# Reshaping an antibody Fv against an RlpA family protein

The starting design is an antibody Fv with a heavy chain (HC) and a light chain (LC): VH: EVQLQESGPGLVKPSQSLSLTCTVTGYSISRGLPWNWLRQLPGNKLEWMGYIDSNGKTSYNPSLKRRISITRDTSKNQFFLQLNSVTTEDTATYYCARTGGSIPTLFVYWGQGTSVTVSS VL: DIQMTQTTSSLSASLGDRVTISCRASQDISGNLNWYQQKPDGTVKLLIYYASLLFSGVPSRFSGSGSGTDYSLTISNLDQDDIATYFCQQGYSSPATFGGGTKLEIK

Its target is a septal ring lytic transglycosylase of the RlpA family, from Nitrobacteraceae: MRLITSRICSWVFGGLLLSALSPHAFAGDVASYYGSESGTHTANGERFDPLGRTCAHRTYPFGTLLRVTYRGRTAVCRVNDRGPSHRLQPPRTLDVSLGIARSLDLVAAGVGPVTIEVVP

A model of the two together, with the target as the first chain:
Amino acid sequence: MRLITSRICSWVFGGLLLSALSPHAFAGDVASYYGSESGTHTANGERFDPLGRTCAHRTYPFGTLLRVTYRGRTAVCRVNDRGPSHRLQPPRTLDVSLGIARSLDLVAAGVGPVTIEVVP
Amino acid sequence: EVQLQESGPGLVKPSQSLSLTCTVTGYSISRGLPWNWLRQLPGNKLEWMGYIDSNGKTSYNPSLKRRISITRDTSKNQFFLQLNSVTTEDTATYYCARTGGSIPTLFVYWGQGTSVTVSS
Amino acid sequence: DIQMTQTTSSLSASLGDRVTISCRASQDISGNLNWYQQKPDGTVKLLIYYASLLFSGVPSRFSGSGSGTDYSLTISNLDQDDIATYFCQQGYSSPATFGGGTKLEIK
């Protein structure tokens, strides 16, 4: 499993979402991306292809297809890895391959809020 | 727009410490991405010096690790370079840069650079 | 450390030309090769990452290719704005290391 060399930013700044009562309970998904410098194999044993169409998630079963949306751009990734680490501050919920990050136009931003839908 | 700006003294005497500030606007240094210092020595010799991550942990080029310190002040959205015991060989243009996602070796945005001369 | 070599330190070409800048690594870097543009004022911008992927906002007349130890940057239809020094950089292992640069001039 590849643990993250990167950090999550963002949700600290404006306070999350609509709350005058500090409800982190409504925080959405946050994604970043990673490359081959973090290791050569993913948690399911595959050779990691940073230009592929894969992602890391803490709990979705390997093989799950996720439709990920970032600022109106959509891509599908297959879960083949675990992470990101719970220790990251601010926390992230998804790491995508560099190939997926490019499809989402996420590379410049580095990290950002996403929506995640399981593809049936 | 993400902007990075280096600042500090342009002239430092040998054996003293070099101290530089990188001021970041349009992006929070707490967003979970590493923040780097690099330098360009005479003869177009670009050298990665080190980074500080969003948890405050550092990683340094082994060639500098006894002399370098990178710190941050998240309330000012700034991070800092200190290079101790400088010699004329530390004369360079110094850059700060943001890393791309969880890829510590991808330098997405750079500051404008600041020239530092080490001379008696 | 992985050494990066750009054997051509200076290159002169005409507006509208196509030029290719070469970069070689001292070992296989598996496509983990980035290209940067440094303008005469010292400004540095990412052009290409992972050998061939174009960074956001970079004109498509820039392209990268290569594998293993040998990589190249191609600039088509040279424009006055392309006067710069171009650096390759391996991202395969820490510390990140850079080539010595290729200065492009328009004659």

All structures and changes in binding here come from computation, not measurement. Numbering is sequential along each chain.

In CDR-H3, HC G101 and S102 hydrogen-bond through their backbones to target Y33, while HC I103 nestles against target Y33, Y34, G35, E37 and L98. HC Y27, R31 and R98 bond to the backbone of the target loop spanning A108 to V111. LC Y49, Y50, L53 and F55 cover a largely hydrophobic surface including target L51, L98 and V107.

Each round makes replacements in the best design so far, called the parent.

## HC Y27L, S54T and R98S

Are these replacements likely to hurt the interaction? Yes, predicted binding weakens. All three positions lose hydrogen bonds to the target backbone, at A109, Q89 and A108 respectively. Leucine lacks tyrosine's hydroxyl and serine lacks arginine's reach, though their effects cannot be separated here.

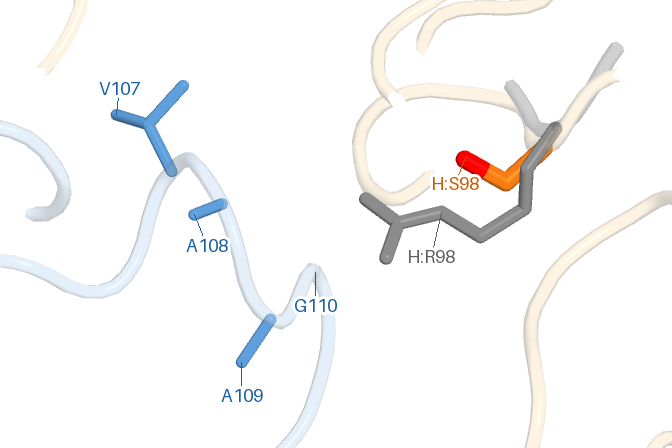
HC R98S near target A108 and A109, with the old side chain gray, the new one orange and target residues blue. Throughout, dashed lines are the polar contacts of just the one model drawn; the text follows the consensus of the predictions, so the two can differ.

## HC V108Y

Does this replacement make the binder less effective? Yes, far less, by prediction. HC V108 only grazes target V107 and A108, and with tyrosine the binder has no reliable placement. A large ring may simply not fit here.

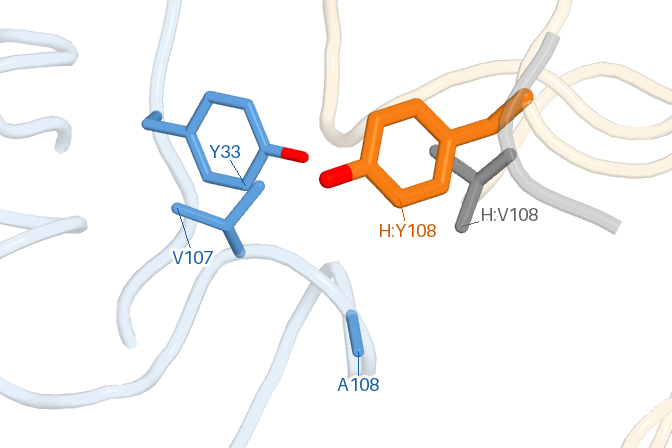
HC V108Y beside target Y33, V107 and A108.

## HC G100N, G101Q and Y109V

Do these replacements improve recognition of the target? No, predicted recognition worsens greatly, and the pose becomes uncertain. In the parent, both glycines lie by target Y33, and HC Y109 rests on target A108. New side chains could crowd the loop's close approach, but no single replacement can be blamed.

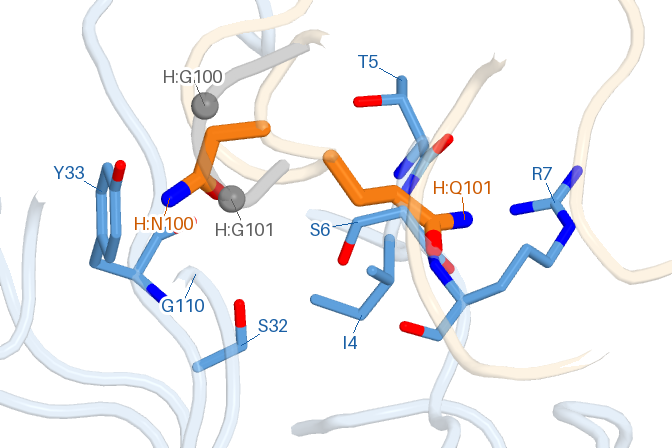
HC G101Q and G100N, overlaid on the parent's pose, near target S32, Y33 and G110.

## HC R31F

Is phenylalanine here likely to harm the interaction? No, it is predicted to help, and this variant becomes the parent. The arginine touches target V111 and bonds to its backbone, whereas the phenylalanine lies against target P23 and P90 in a shifted pose. Aromatic rings pair well with prolines, which may outweigh the lost bond.

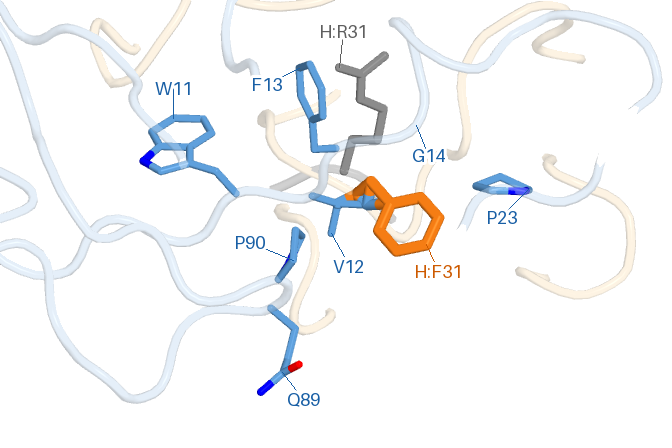
HC R31F near target P23, Q89 and P90, with the old binder overlaid on the new pose.

## HC G32V, P34I and S102R

Does this set leave the binder less effective? No, it is computed to be more effective, and all three carry forward. HC V32 packs against target R92 and V111, where glycine only skims target Q89 and P90. HC R102 keeps the backbone bond to target Y33 and lies against target R92 despite their shared charge. HC position 34 has no lasting contact either way, while HC Y27 gains packing on target V111. Added packing plausibly outweighs the repulsion and lost LC contacts with target L51 and D105.

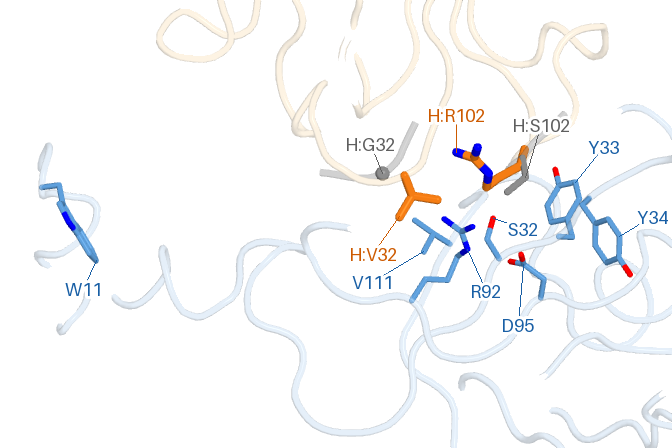
HC S102R and G32V among target Y33, R92, D95 and V111.

## HC R98K and LC S56G

Does this pair improve recognition? No, modelled recognition worsens. The lysine keeps arginine's bond to the target A108 backbone and also reaches A109, while the glycine gives up only a faint touch on target D105 and A108. These contacts do not explain the decline.

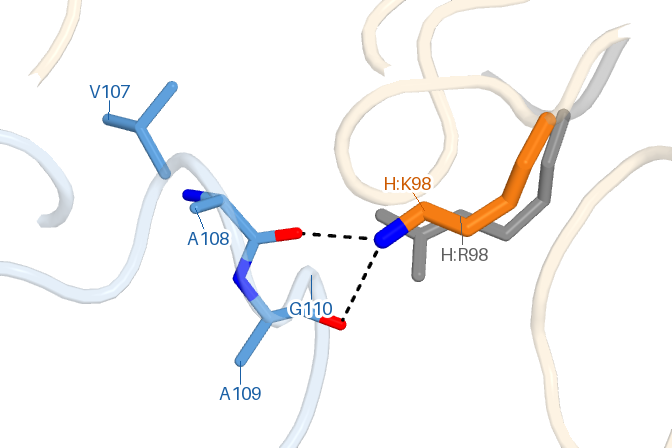
HC R98K beside target A108 and A109.

## HC F31G, V32G and N55S

Would these replacements hurt the interaction? Yes, they are predicted to. In this parent, HC F31 contacts target P23, H24, F26, P90 and V111, and HC V32 contacts target R92 and V111. The glycines surrender that packing, and new polar contacts, including a salt bridge from HC R102 to target D95, apparently cannot compensate. HC position 55 stays peripheral.

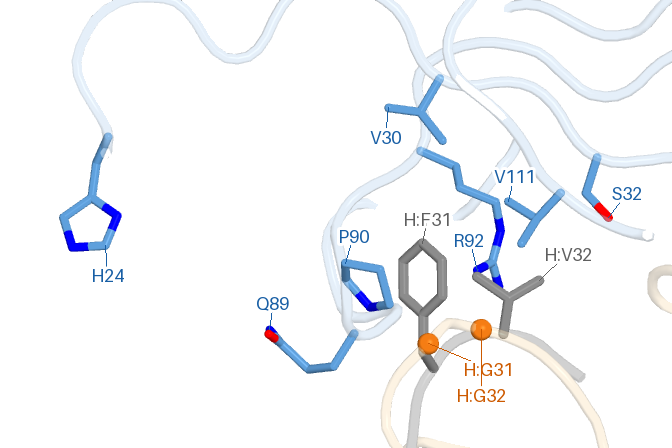
HC F31G and V32G near target H24, P90, R92 and V111.

## HC S30G and LC L53Y

Does this pair make the binder less effective? No, predicted binding is about equal, and the parent stays. LC Y53 keeps leucine's contact with target R102 and adds target L51, while HC position 30 still only brushes the target. The extra contact brings no evident net gain.

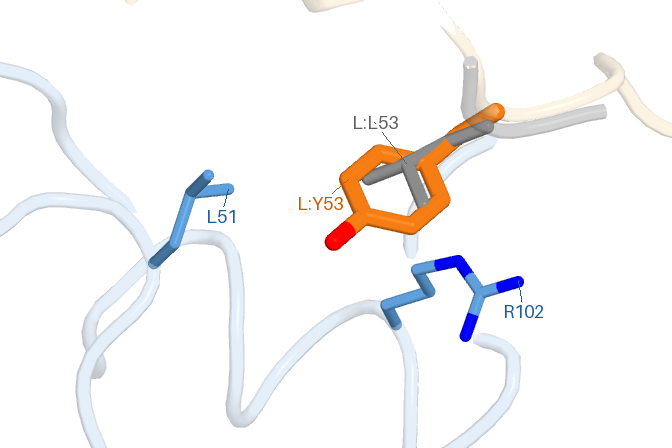
LC L53Y with target L51 and R102.

## HC Y27I, HC S30N and LC F55Y

Do these replacements confer better recognition? No, computed recognition declines. HC I27 loses tyrosine's packing on target V111, and HC N30 remains marginal. LC Y55 still covers target V107 and A108, but LC Y49 loses contact with that valine. Thinner packing along this target loop may be the cost.

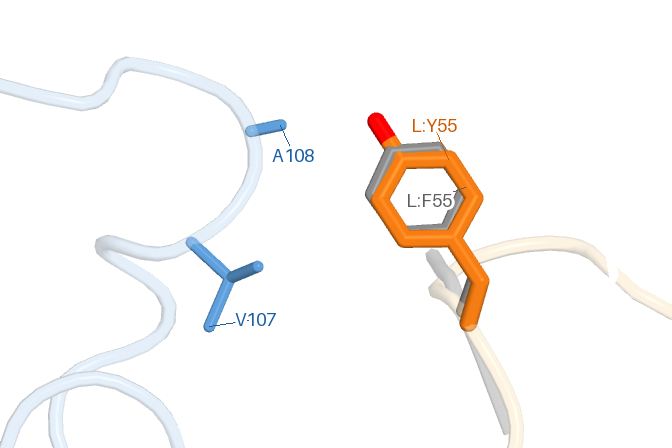
LC F55Y against target V107 and A108.

## HC L33Y

Is tyrosine here likely to damage the interaction? Yes, the predicted loss is large. Like leucine, it packs against target G110 and V111, and it adds a bond to the target A109 backbone. However, HC Y27 and R102 lose their packing on target V111 and R92 respectively, suggesting that the bulkier ring displaces its neighbors.

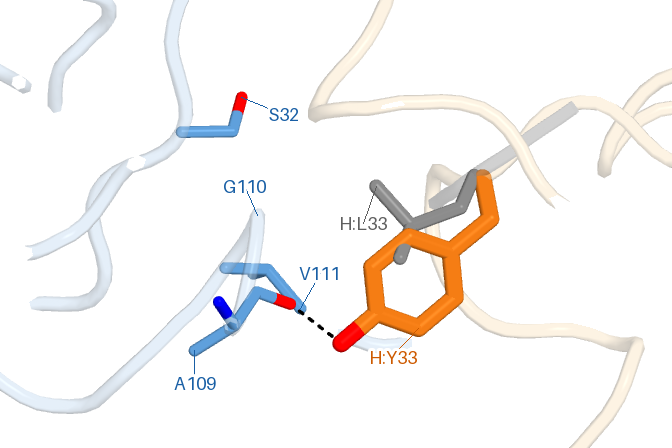
HC L33Y beside target A109, G110 and V111.

## HC P104G and Y109R

Does this pair render the binder less effective? No, it is expected to bind about as well, and the parent is kept. HC G104 trades proline's packing on target E37 for a backbone hydrogen bond to it, and HC R109 loses only a glancing contact with target A108. Both positions seem tolerant.

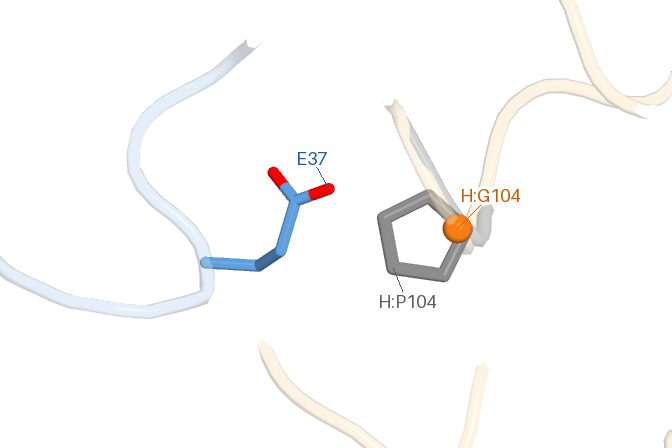
HC P104G next to target E37.

## HC S28T, HC V108K and LC L53T

Does this set improve recognition? No, predicted recognition falls sharply, with no dependable pose. In the parent, HC S28 makes no stable contact, HC V108 skims target A108, and LC L53 leans on target R102. As with HC V108Y, a longer side chain there is suspect, though this round does not isolate it.

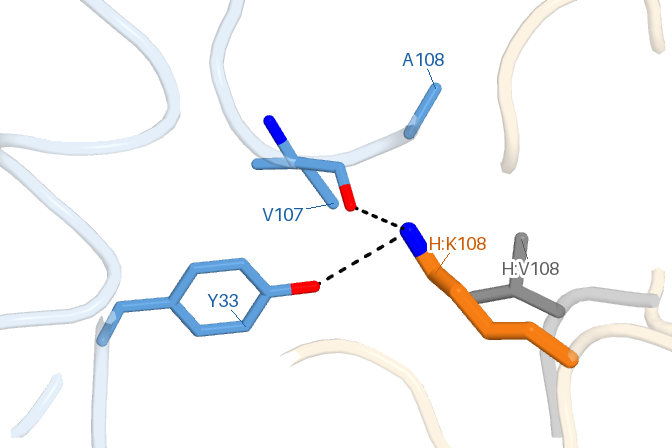
HC V108K near target Y33, V107 and A108.

## HC V32R and LC Y50L

Is this pair likely to hurt the interaction? Yes, modelled binding is weaker. HC R32 gains a hydrogen bond to target Q89 and a salt bridge to target D95, but gives up valine's packing on target R92 and V111. LC L50 loses tyrosine's contact with target P50, and HC L33 leaves target V111. The polar gains seem not to repay the lost packing.

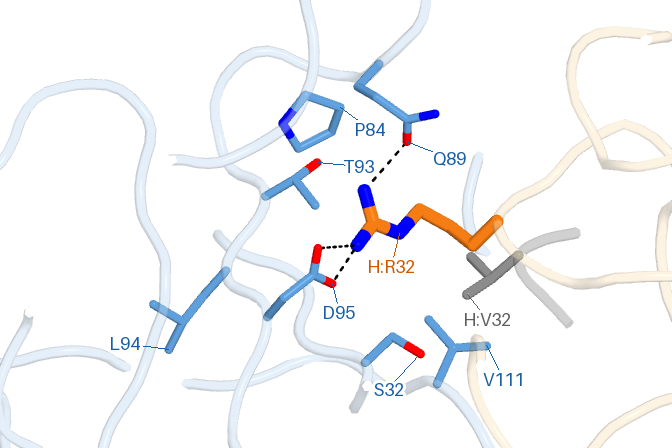
HC V32R among target Q89, T93, D95 and V111.

## HC Y27F, R98Q and G101N

Do these replacements make the binder less effective? Yes, much less in the prediction, which yields no trustworthy pose. The parent's residues engage target V111, A108 and Y33 respectively. This again points to HC G101 needing to stay small, although losing HC R98 could also matter.

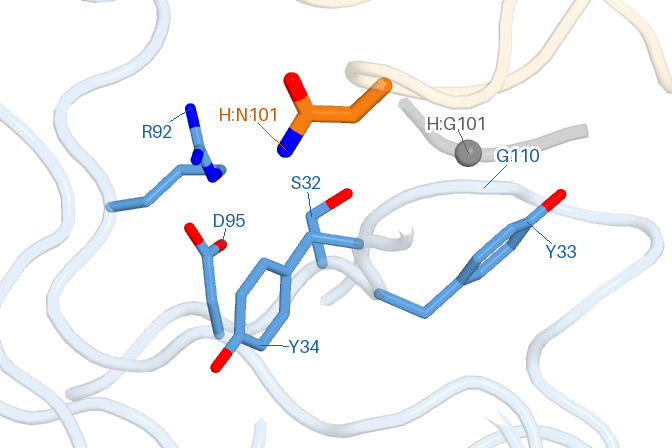
HC G101N near target S32, Y33 and Y34.

## HC N55S and T99S

Does this pair confer better recognition? Yes, predicted recognition improves, and both join the parent. HC S55 drops asparagine's slight touch on target L88, and HC position 99 has no stable target contact before or after. The contacts leave this gain unexplained.

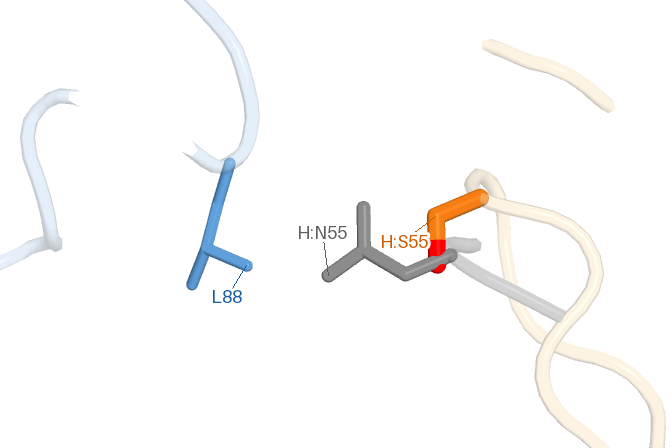
HC N55S near target L88.

## HC F31G, HC R102Y and LC F55L

Would this set harm the interaction? Yes, it is predicted to, so the parent stands. HC Y102 keeps the backbone bond to target Y33 and swaps charge repulsion with target R92 for a hydrogen bond, while LC L55 still covers target V107 and A108. But HC G31 loses packing on target F26, P91 and V111, and HC V32 loses target R92. The missing ring at HC position 31 is a plausible cause.

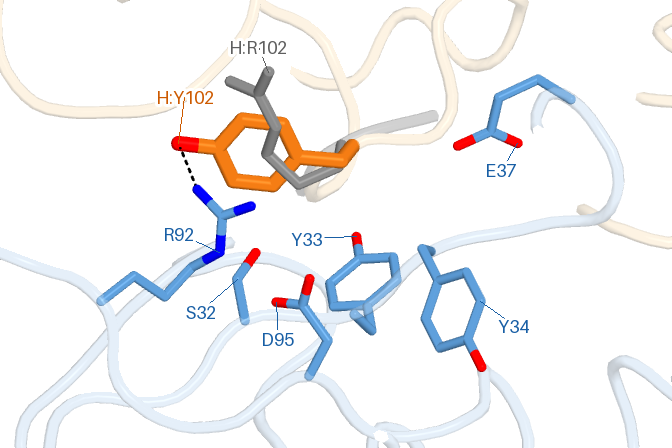
HC R102Y with target S32, Y33, Y34 and R92.

## What the target wants from a binder

The best design carries HC R31F, G32V, P34I, N55S, T99S and S102R, and is predicted to bind far better than the start, with a confidently modelled interface: VH: EVQLQESGPGLVKPSQSLSLTCTVTGYSISFVLIWNWLRQLPGNKLEWMGYIDSSGKTSYNPSLKRRISITRDTSKNQFFLQLNSVTTEDTATYYCARSGGRIPTLFVYWGQGTSVTVSS VL: DIQMTQTTSSLSASLGDRVTISCRASQDISGNLNWYQQKPDGTVKLLIYYASLLFSGVPSRFSGSGSGTDYSLTISNLDQDDIATYFCQQGYSSPATFGGGTKLEIK

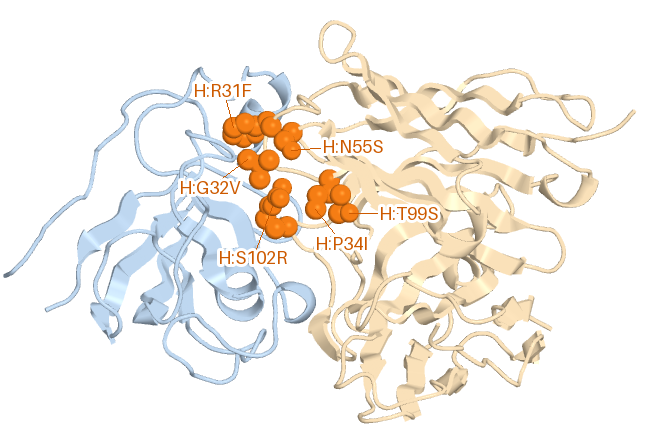
The final complex, with the target pale blue, the binder pale orange and side chains that differ from the start as orange spheres.

The predictions favor a hydrophobic CDR-H1 gathered around target V111, with aromatic rings at HC 27 and 31, valine at HC 32 and leucine at HC 33. In CDR-H3, they favor HC G101 and R102 holding target Y33 by backbone bonds, HC I103 packing alongside, and HC R98 reaching the backbone of target A108 and A109. Aromatic LC Y49, Y50 and F55 cover the patch around target L51, L98 and V107. Serines at HC 55 and 99 are favored as a pair, for unclear reasons.

They most clearly disfavor tyrosine at HC 33 or 108. Combined replacements also argue against lysine at HC 108, larger residues at HC 101, glycine at HC 31 and replacing HC R98. Extra hydrogen bonds or salt bridges tend not to improve predicted binding when they cost hydrophobic packing.